# Side-chain swaps in an antibody against a muconolactone isomerase domain protein

The target was a muconolactone isomerase domain-containing protein from an unclassified Chloroflexota bacterium, possibly just one domain of it. The site spanned a loop near the N-terminus, the helix after it, and a separate stretch running from a helix through a loop into a strand.

Target sequence: MQFLVLTKAGTTNLPPQVMLQLVRQTFEMVLEKREPRIKQAFSFAGERAGAFIIEAGSAEELSDIVSNLPFSGVVDVSIHALTTTEQALKTIKNAEQRVAQMAPAMGR

Starting antibody Fv: VH: EVQLQQSGAEVVRSGASVKLSCTASGFTIRFYVIHWVKQRPEKGLEWIGWILRGGITDYVPKFQGKATMTADTSSNTAYLQLSSLTSEDTAVYYCNAVARRFFKLKNYWGQGTLVTVSA VL: DIVMTQSQKFMSTSVGDRVSITCKASQNVGNYLAWYQQKPGQSPKLMIYSASNRYTGVPDRFTGSGSGTDFTLTISNMQSEDLADYFCQQSYNGYYTFGAGTKLELK

Here is the predicted structure of the unmutated complex.
Amino acid sequence: MQFLVLTKAGTTNLPPQVMLQLVRQTFEMVLEKREPRIKQAFSFAGERAGAFIIEAGSAEELSDIVSNLPFSGVVDVSIHALTTTEQALKTIKNAEQRVAQMAPAMGR
Amino acid sequence: EVQLQQSGAEVVRSGASVKLSCTASGFTIRFYVIHWVKQRPEKGLEWIGWILRGGITDYVPKFQGKATMTADTSSNTAYLQLSSLTSEDTAVYYCNAVARRFFKLKNYWGQGTLVTVSA
Amino acid sequence: DIVMTQSQKFMSTSVGDRVSITCKASQNVGNYLAWYQQKPGQSPKLMIYSASNRYTGVPDRFTGSGSGTDFTLTISNMQSEDLADYFCQQSYNGYYTFGAGTKLELK
């Protein structure tokens, strides 16, 4: 199962050197592929933010991957479980069919 | 309840060493930057340094060699060791934990530990 | 070292007053400035960070302003529980330094 994990630097009263050190360690971990369940990583151009595509079998596994990122204590994290567009279309088609079965009774 | 509980007051002889502790409850220190701060009434607040996860430290130059910061994530405890104590080391020492968690800055202080250095 | 100067060591005030505490940095620190409150026998408490951001739970009568070298903490409608020492602190260069403090007292 794939997850989109968004990270954004938040304001703190920490020295810039602490932030830079933790961010550098995180980028090195990712580029050296020390966590292979991180499949893709992106830095946002012009923003202090990033995105990871992470493959994990459970919320617990995902939580462990994210908490082991060196910068996890100095960024804000949001997590989005992903599905495919194909599966989303199947869901819509099933909903359309259910609505169509109701509509004949209303003189559709 | 979130708390940083510091070890009790110490009375120690000049030339000795002391090790202070700071234990977190209600949160995990591994996500936090831990600072130590010295306070004397006439001298105000003096920052000692910080310690990061993985044991990475940085110290103000005057405390290099005087202070040693360590942390033990298994006991959720940070430590400050002060060596070669003199009367100038008589002070209250605070631990302070800082992180961003759940889109908010978290900044927690221990209650302080009084260290008194006797002759 | 970046020296943080609070020129007012004591300030006399009354409940309901607007109080302004100033802090000057010896060099440009951008917005890397925090304000702390400390009452006798208690640890410092963070009030303002990044020059103007209120910490969680801090009443909106506390306002931080300024950037660079000149900073102000303003307390509107001062309350009796606001009587304390107030310290500024820079975090610009990796070595935190604190102002000497400004003590609010009743007239």
């Amino acid at each position: 199962m794939q997850f989109l994990v968004l990270t954004k630097a938040g304001t703190t009263n920490l020295p810039p050197q602490v932030m830079l050190q933790l961010v550098r360690q995180t980028f090195e971990m990712v580029l050296e592929k020390r966590e292979p369940r991180i499949k893709q990583a992106f830095s946002f151009a012009g923003e202090r933010a990033g995105a990871f595509i992470i493959e994990a079998g459970s919320a617990e596994e995902l939580s462990d991957i994210v908490s082991n990122l060196p910068f996890s204590g100095v960024v804000d994290v949001s997590i989005h479980a992903l599905t495919t567009t194909e599966q989303a279309l199947k869901t819509i088609k099933n909903a359309e069919q259910r609505v169509a079965q109701m509509a004949p009774a209303m003189g559709r | 309840e979130v708390q940083l509980q510091q070890s009790g007051a110490e009375v120690v002889r000049s030339g000795a060493s002391v090790k202070l502790s700071c234990t977190a409850s209600g949160f995990t220190i591994r996500f936090y930057v831990i600072h130590w701060v010295k306070q004397r009434p006439e001298k105000g607040l003096e920052w000692i340094g910080w310690i990061l996860r993985g044991g990475i430290t940085d110290y103000v130059p005057k405390f290099q060699g005087k202070a040693t910061m360590t942390a033990d994530t298994s006991s959720n405890t940070a430590y400050l060791q002060l060596s070669s104590l003199t009367s100038e080391d008589t002070a209250v020492y605070y631990c302070n934990a800082v992180a961003r968690r759940f889109f908010k800055l978290k900044n927690y202080w221990g209650q302080g530990t009084l260290v008194t250095v006797s002759a | 070292d970046i020296v943080m100067t609070q020129s007012q060591k004591f300030m006399s005030t009354s409940v309901g007053d607007r109080v302004s505490i100033t802090c000057k940095a010896s060099q440009n620190v951008g917005n890397y400035l925090a304000w702390y409150q400390q009452k006798p026998g208690q640890s410092p408490k963070l009030m303002i960070y990044s020059a103007s951001n209120r910490y969680t739970g801090v009443p909106d009568r506390f306002t931080g302003s300024g950037s660079g070298t000149d900073f102000t903490l303003t307390i509107s409608n001062m309350q009796s529980e606001d009587l304390a020492d107030y310290f500024c602190q820079q975090s610009y260069n990796g070595y935190y330094t604190f102002g000497a403090g400004t003590k609010l007292e009743l007239k």

Numbering is sequential along each chain, rather than by an antibody scheme. Every structure and binding outcome here was predicted by computer, and none came from an assay. Each step was compared with the incumbent, the best design up to that point.

## 1. Light-chain N93R

N93, in CDR-L3, hydrogen-bonded through its backbone to target Q17. Once arginine was swapped in, the predicted interaction was badly undermined, and the swap was dropped.

The variant could not be placed reliably on the target. A backbone bond does not require asparagine, so arginine's length or charge may have disturbed the loop's fit.

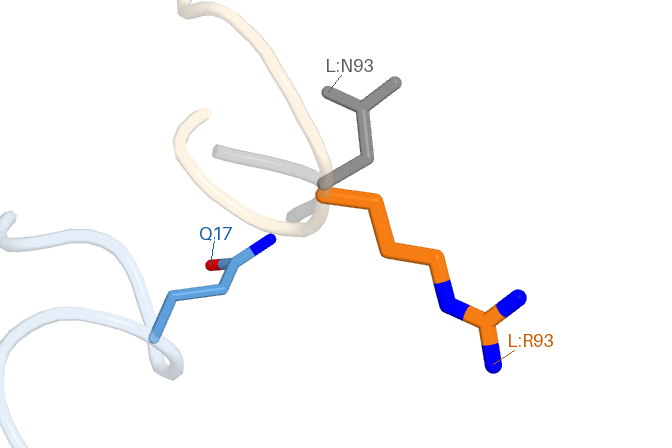
Light-chain N93R overlaid on the earlier pose near Q17, with the old side chain gray, the new one orange and target residues blue. The close-ups each come from a single predicted structure, whose polar contacts are dashed; the text follows the consensus of the predictions, so the two can differ.

## 2. Heavy-chain I56P

I56, in CDR-H2, rested against Q21 on the target helix. For I56P, the model expected binding to fall, so isoleucine stayed.

Proline only grazed Q21 and Q25. Heavy-chain H35 and R53 gained contacts, but heavy-chain L52, R100 and F103 lost packing against target V18, V74 and V77, respectively. Proline's shorter reach and rigid backbone probably shifted the fit.

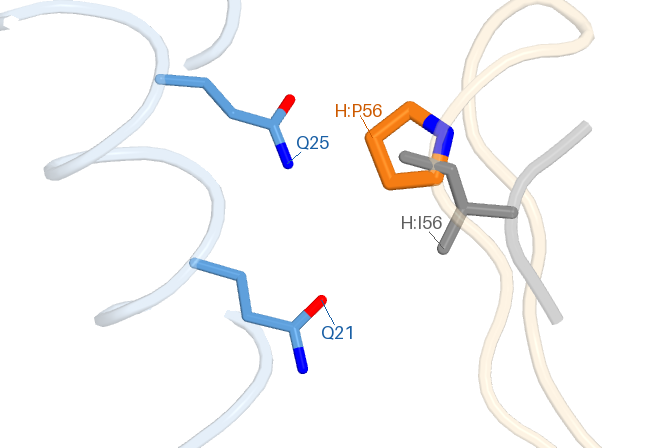
Heavy-chain I56P beside target Q21 and Q25.

## 3. Heavy-chain N107V

N107, in CDR-H3, only brushed target N13. As a variant of the incumbent, N107V was predicted to be a stronger binder, and it became the new incumbent.

Valine touched N13 just as lightly, while heavy-chain H35 now packed against target L14. That contact had also appeared with I56P, so it is an incomplete explanation. Valine may have helped support the base of CDR-H3.

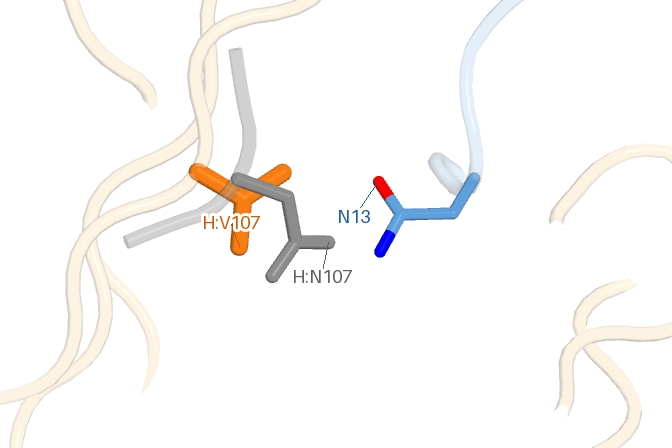
Heavy-chain N107V beside target N13.

## 4. Light-chain S91H

S91, in CDR-L3, lay in light contact with target N13, L14, P15 and P16. With histidine there, predicted affinity dropped far below the incumbent's, and the swap was rejected.

No dependable bound arrangement emerged. Serine's faint contacts could suggest room to fill, but an imidazole ring was probably too large for the space under this loop.

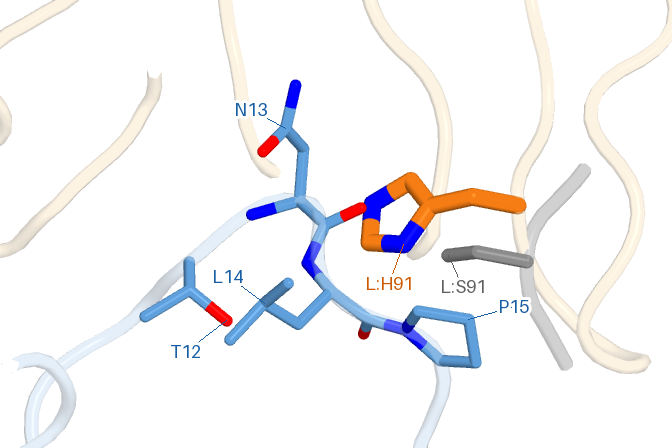
Light-chain S91H with target T12, N13, L14 and P15.

## 5. Light-chain S91K

The same serine, still skimming target N13 through P16, was swapped for lysine. The prediction classed S91K as strongly affinity-lowering, and serine was retained.

Again the binding geometry was unresolved. Lysine is flexible, but it would bring a charge against an uncharged stretch of the target. Excess size is the simplest inference covering both S91 swaps.

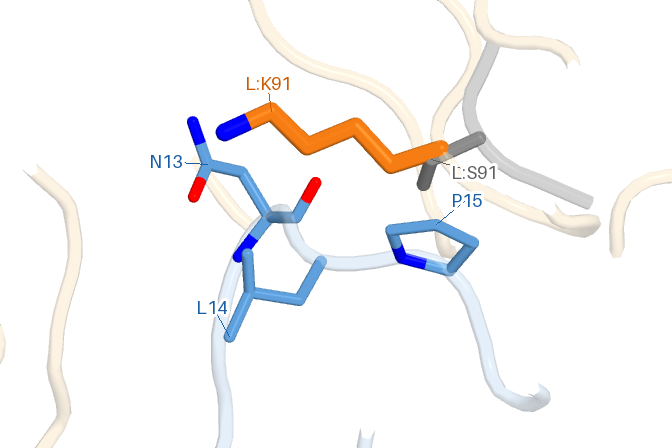
Light-chain S91K overlaid on the earlier pose, with target N13, L14 and P15.

## 6. Heavy-chain R30E and R100K

R30, in CDR-H1, hydrogen-bonded to target N68. R100, in CDR-H3, lay against target G10, T12, V74 and D76, hydrogen-bonded to the T11 and G73 backbones, and formed a salt bridge with D76. Once both swaps were made, the modelled interaction was greatly weakened, and neither was kept.

E30 made no consistent contact. K100 preserved the backbone bonds but lost V74 and the salt bridge, perhaps because lysine lacks arginine's reach and broad guanidinium group. Neighboring contacts also rearranged, and the cost could not be assigned to either swap alone.

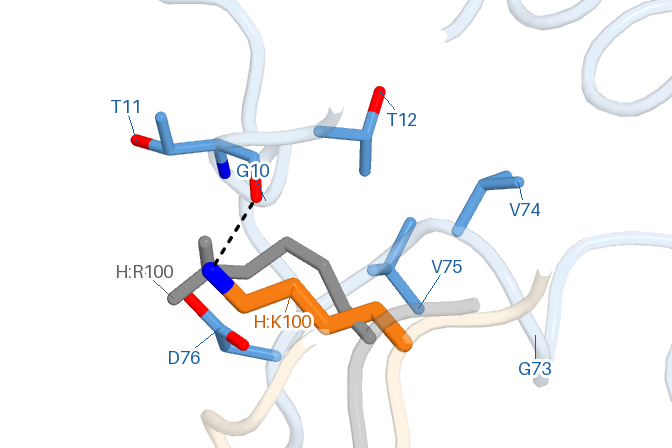
Heavy-chain R100K with target G10, T11, T12 and G73 through D76.

## 7. Heavy-chain L105A

L105, in CDR-H3, sat against target T12. For L105A, the model expected binding to fall sharply, so leucine stayed.

The complex could not be modelled with confidence. Alanine likely left a gap beside the threonine, and may also have removed support for the antibody loop itself.

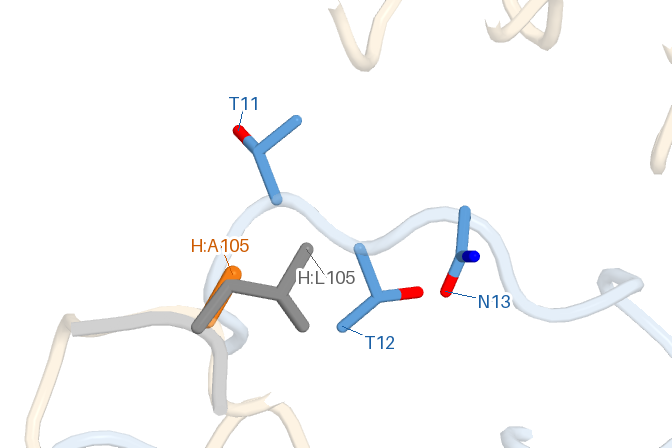
Heavy-chain L105A overlaid on the earlier pose, with target T11, T12 and N13.

## 8. Heavy-chain L52N

L52, in CDR-H2, nestled against V18, Q21 and L22 on the target helix. L52N was predicted to be a much weaker binder than the incumbent and was discarded.

The model found no convincing placement. Asparagine is close to leucine in size, which points to polarity as the likely problem: valine and leucine side chains offer an amide no hydrogen-bond partners.

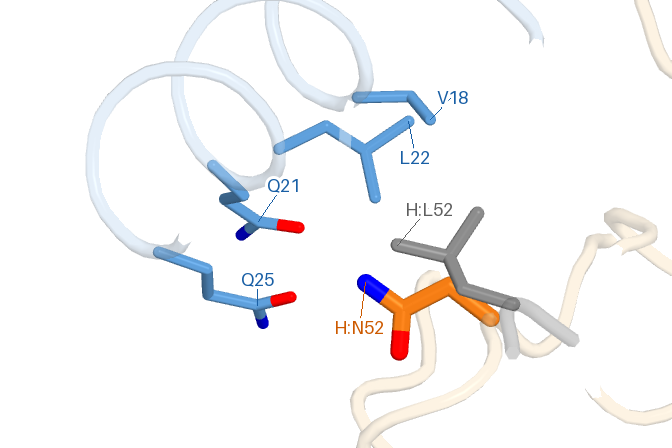
Heavy-chain L52N with target V18, Q21, L22 and Q25.

## 9. Heavy-chain F31I and light-chain Y96A

Heavy-chain F31, in CDR-H1, leaned on target S67. Light-chain Y96, in CDR-L3, covered target P15 and hydrogen-bonded to the N13 backbone. With both swaps, computed affinity increased, and this variant became the incumbent.

I31 only skimmed S67, S72 and G73, and A96 had no lasting contact. However, light-chain S91 took over bonding to the N13 backbone, heavy-chain R30 gained a bond to the S67 backbone, and heavy-chain I56 reached Q25. Removing the rings may have let their neighbors settle closer, though neither swap was tested alone.

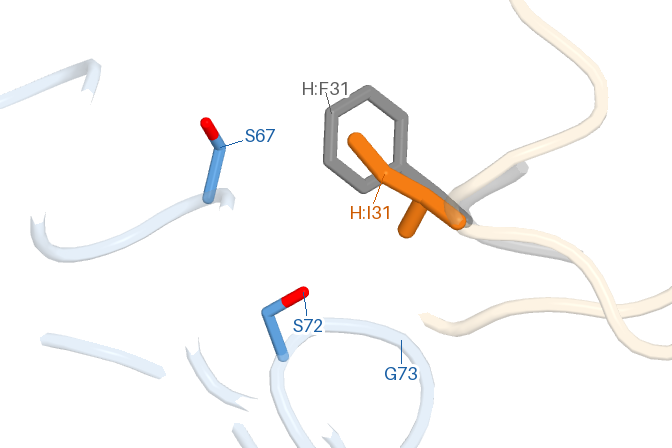
Heavy-chain F31I with target S67, S72 and G73.

## 10. Light-chain Y32K

Y32, in CDR-L1, lay against target P16. The model rated Y32K as severely affinity-lowering, and tyrosine was kept.

No trustworthy pose was obtained. Aromatic rings pair well with proline, and a flexible, charged lysine probably could not replace that flat surface.

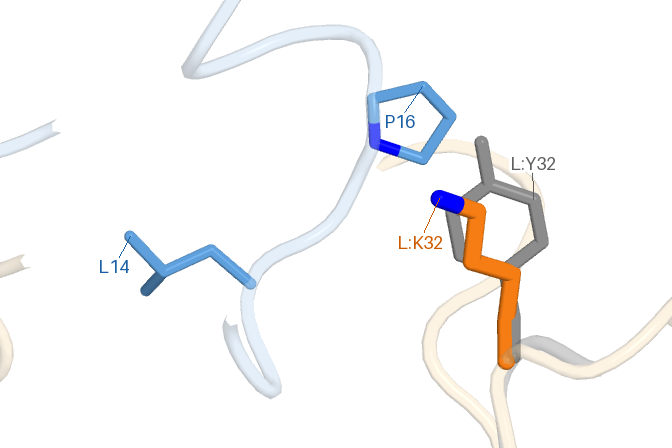
Light-chain Y32K overlaid on the earlier pose, with target L14 and P16.

## 11. Light-chain S50A and N53H

In CDR-L2, S50 grazed target T11 and T12, while N53 by now only brushed T11. Once both swaps were made, the predicted interaction was about the same as the incumbent's, and the pair was not adopted.

A50 remained a marginal contact, and H53 packed against T11 without an evident net benefit. This part of the interface seemed tolerant, although opposing effects could have cancelled.

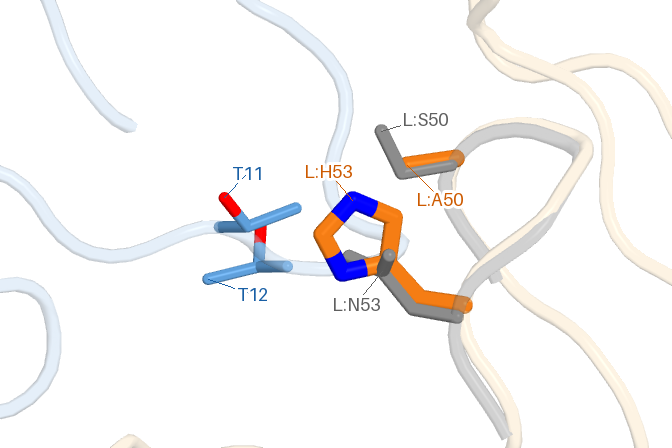
Light-chain S50A and N53H with target T11 and T12.

## 12. Heavy-chain I31H

I31 sat lightly against target S67, S72 and G73. For I31H, the model expected binding to decline, so isoleucine remained.

Histidine pressed against S67, as phenylalanine had. Meanwhile, heavy-chain R30 lost its bond to the S67 backbone and heavy-chain I56 lost Q25, reversing gains from step 9. A ring here may improve its own contact at its neighbors' expense.

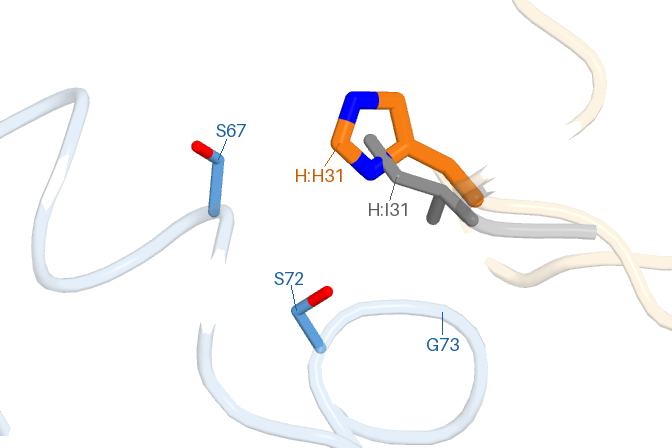
Heavy-chain I31H with target S67, S72 and G73.

## 13. Heavy-chain R53K

R53, in CDR-H2, hydrogen-bonded to target S72 and the backbones of S67 and L69, while lying along N68 and P70. R53K was predicted to bind more weakly than the incumbent and was set aside.

Lysine kept only the S67 backbone bond. Heavy-chain I31 moved against S67, and heavy-chain I56 lost Q21. Since the charge was unchanged, arginine's advantage probably lay in donating hydrogen bonds in several directions where the target helix ends.

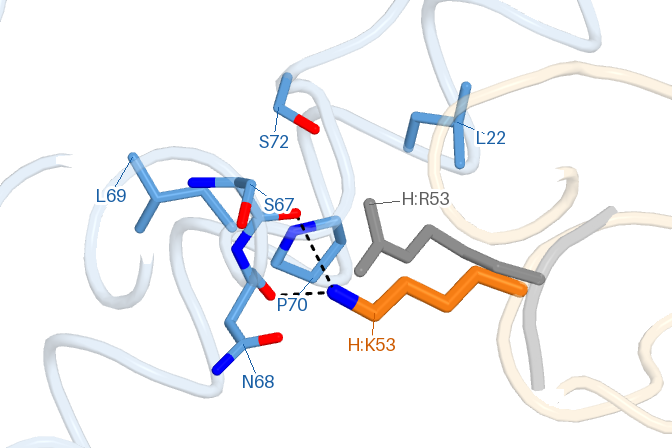
Heavy-chain R53K with target L22, S67 through P70, and S72.

## 14. Heavy-chain R100G

R100 still lay along target G10, T12 and D76, with bonds to the T11 and G73 backbones and its D76 salt bridge. With glycine there, predicted affinity fell far below the incumbent's, and arginine stayed.

The model could not settle on a bound structure. Glycine removed the side chain linking the target's loop and strand, and probably loosened CDR-H3. This fitted step 6, where the salt bridge also disappeared, but here the position was changed alone.

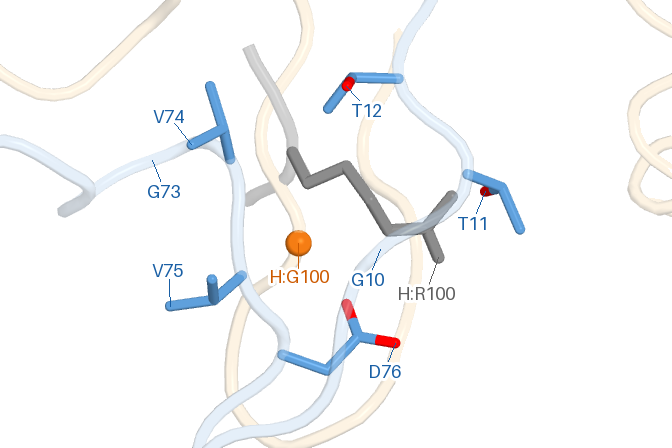
Heavy-chain R100G with target G10, T11, T12 and G73 through D76.

## 15. Heavy-chain F103W

F103, in CDR-H3, rested on target D76. The prediction classed F103W as roughly affinity-preserving, and the incumbent stood.

Tryptophan kept D76, extended onto V77 and hydrogen-bonded to the V77 backbone. The extra contacts did not explain the flat result, although a bond at an exposed strand edge may do little more than replace one to water.

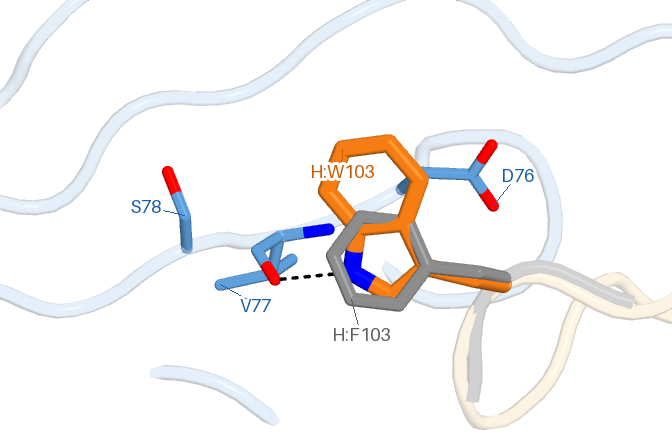
Heavy-chain F103W with target D76, V77 and S78.

## The final design and what this target wants

The best design was the one from step 9, carrying heavy-chain F31I and N107V and light-chain Y96A. It was predicted to bind far better than the starting antibody, with moderate confidence in the modelled interface.

Final sequence: VH: EVQLQQSGAEVVRSGASVKLSCTASGFTIRIYVIHWVKQRPEKGLEWIGWILRGGITDYVPKFQGKATMTADTSSNTAYLQLSSLTSEDTAVYYCNAVARRFFKLKVYWGQGTLVTVSA VL: DIVMTQSQKFMSTSVGDRVSITCKASQNVGNYLAWYQQKPGQSPKLMIYSASNRYTGVPDRFTGSGSGTDFTLTISNMQSEDLADYFCQQSYNGYATFGAGTKLELK

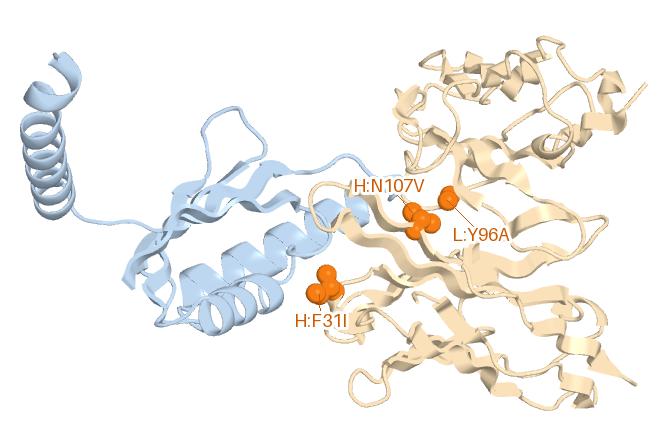
The final complex, with the target pale blue, the antibody pale orange and side chains that differ from the start as orange spheres.

The predictions favored arginine at heavy-chain 100, reaching target D76, and at heavy-chain 53, bonding around S67 to S72. They favored nonpolar side chains at heavy-chain 52 and 56 against the target helix, leucine at heavy-chain 105 against T12, and tyrosine at light-chain 32 against P16. Heavy-chain V33, H35, W50 and V98 covered target L14 and V18, and light-chain Y36 and Y49 met the T11 to N13 loop, but none of these was varied.

In CDR-L3, the predictions favored a small serine at 91 and asparagine over arginine at 93. Valine was preferred to asparagine at heavy-chain 107, and isoleucine to histidine at heavy-chain 31, while light-chain A96 was supported only alongside F31I.

The predictions argued against bulk at light-chain 91, polar or shortened replacements for the packing residues, and treating lysine as equivalent to arginine. Added contacts at light-chain 53 and heavy-chain 103 brought no clear computed gain, so a swap was best judged by what happened to the whole interface around it.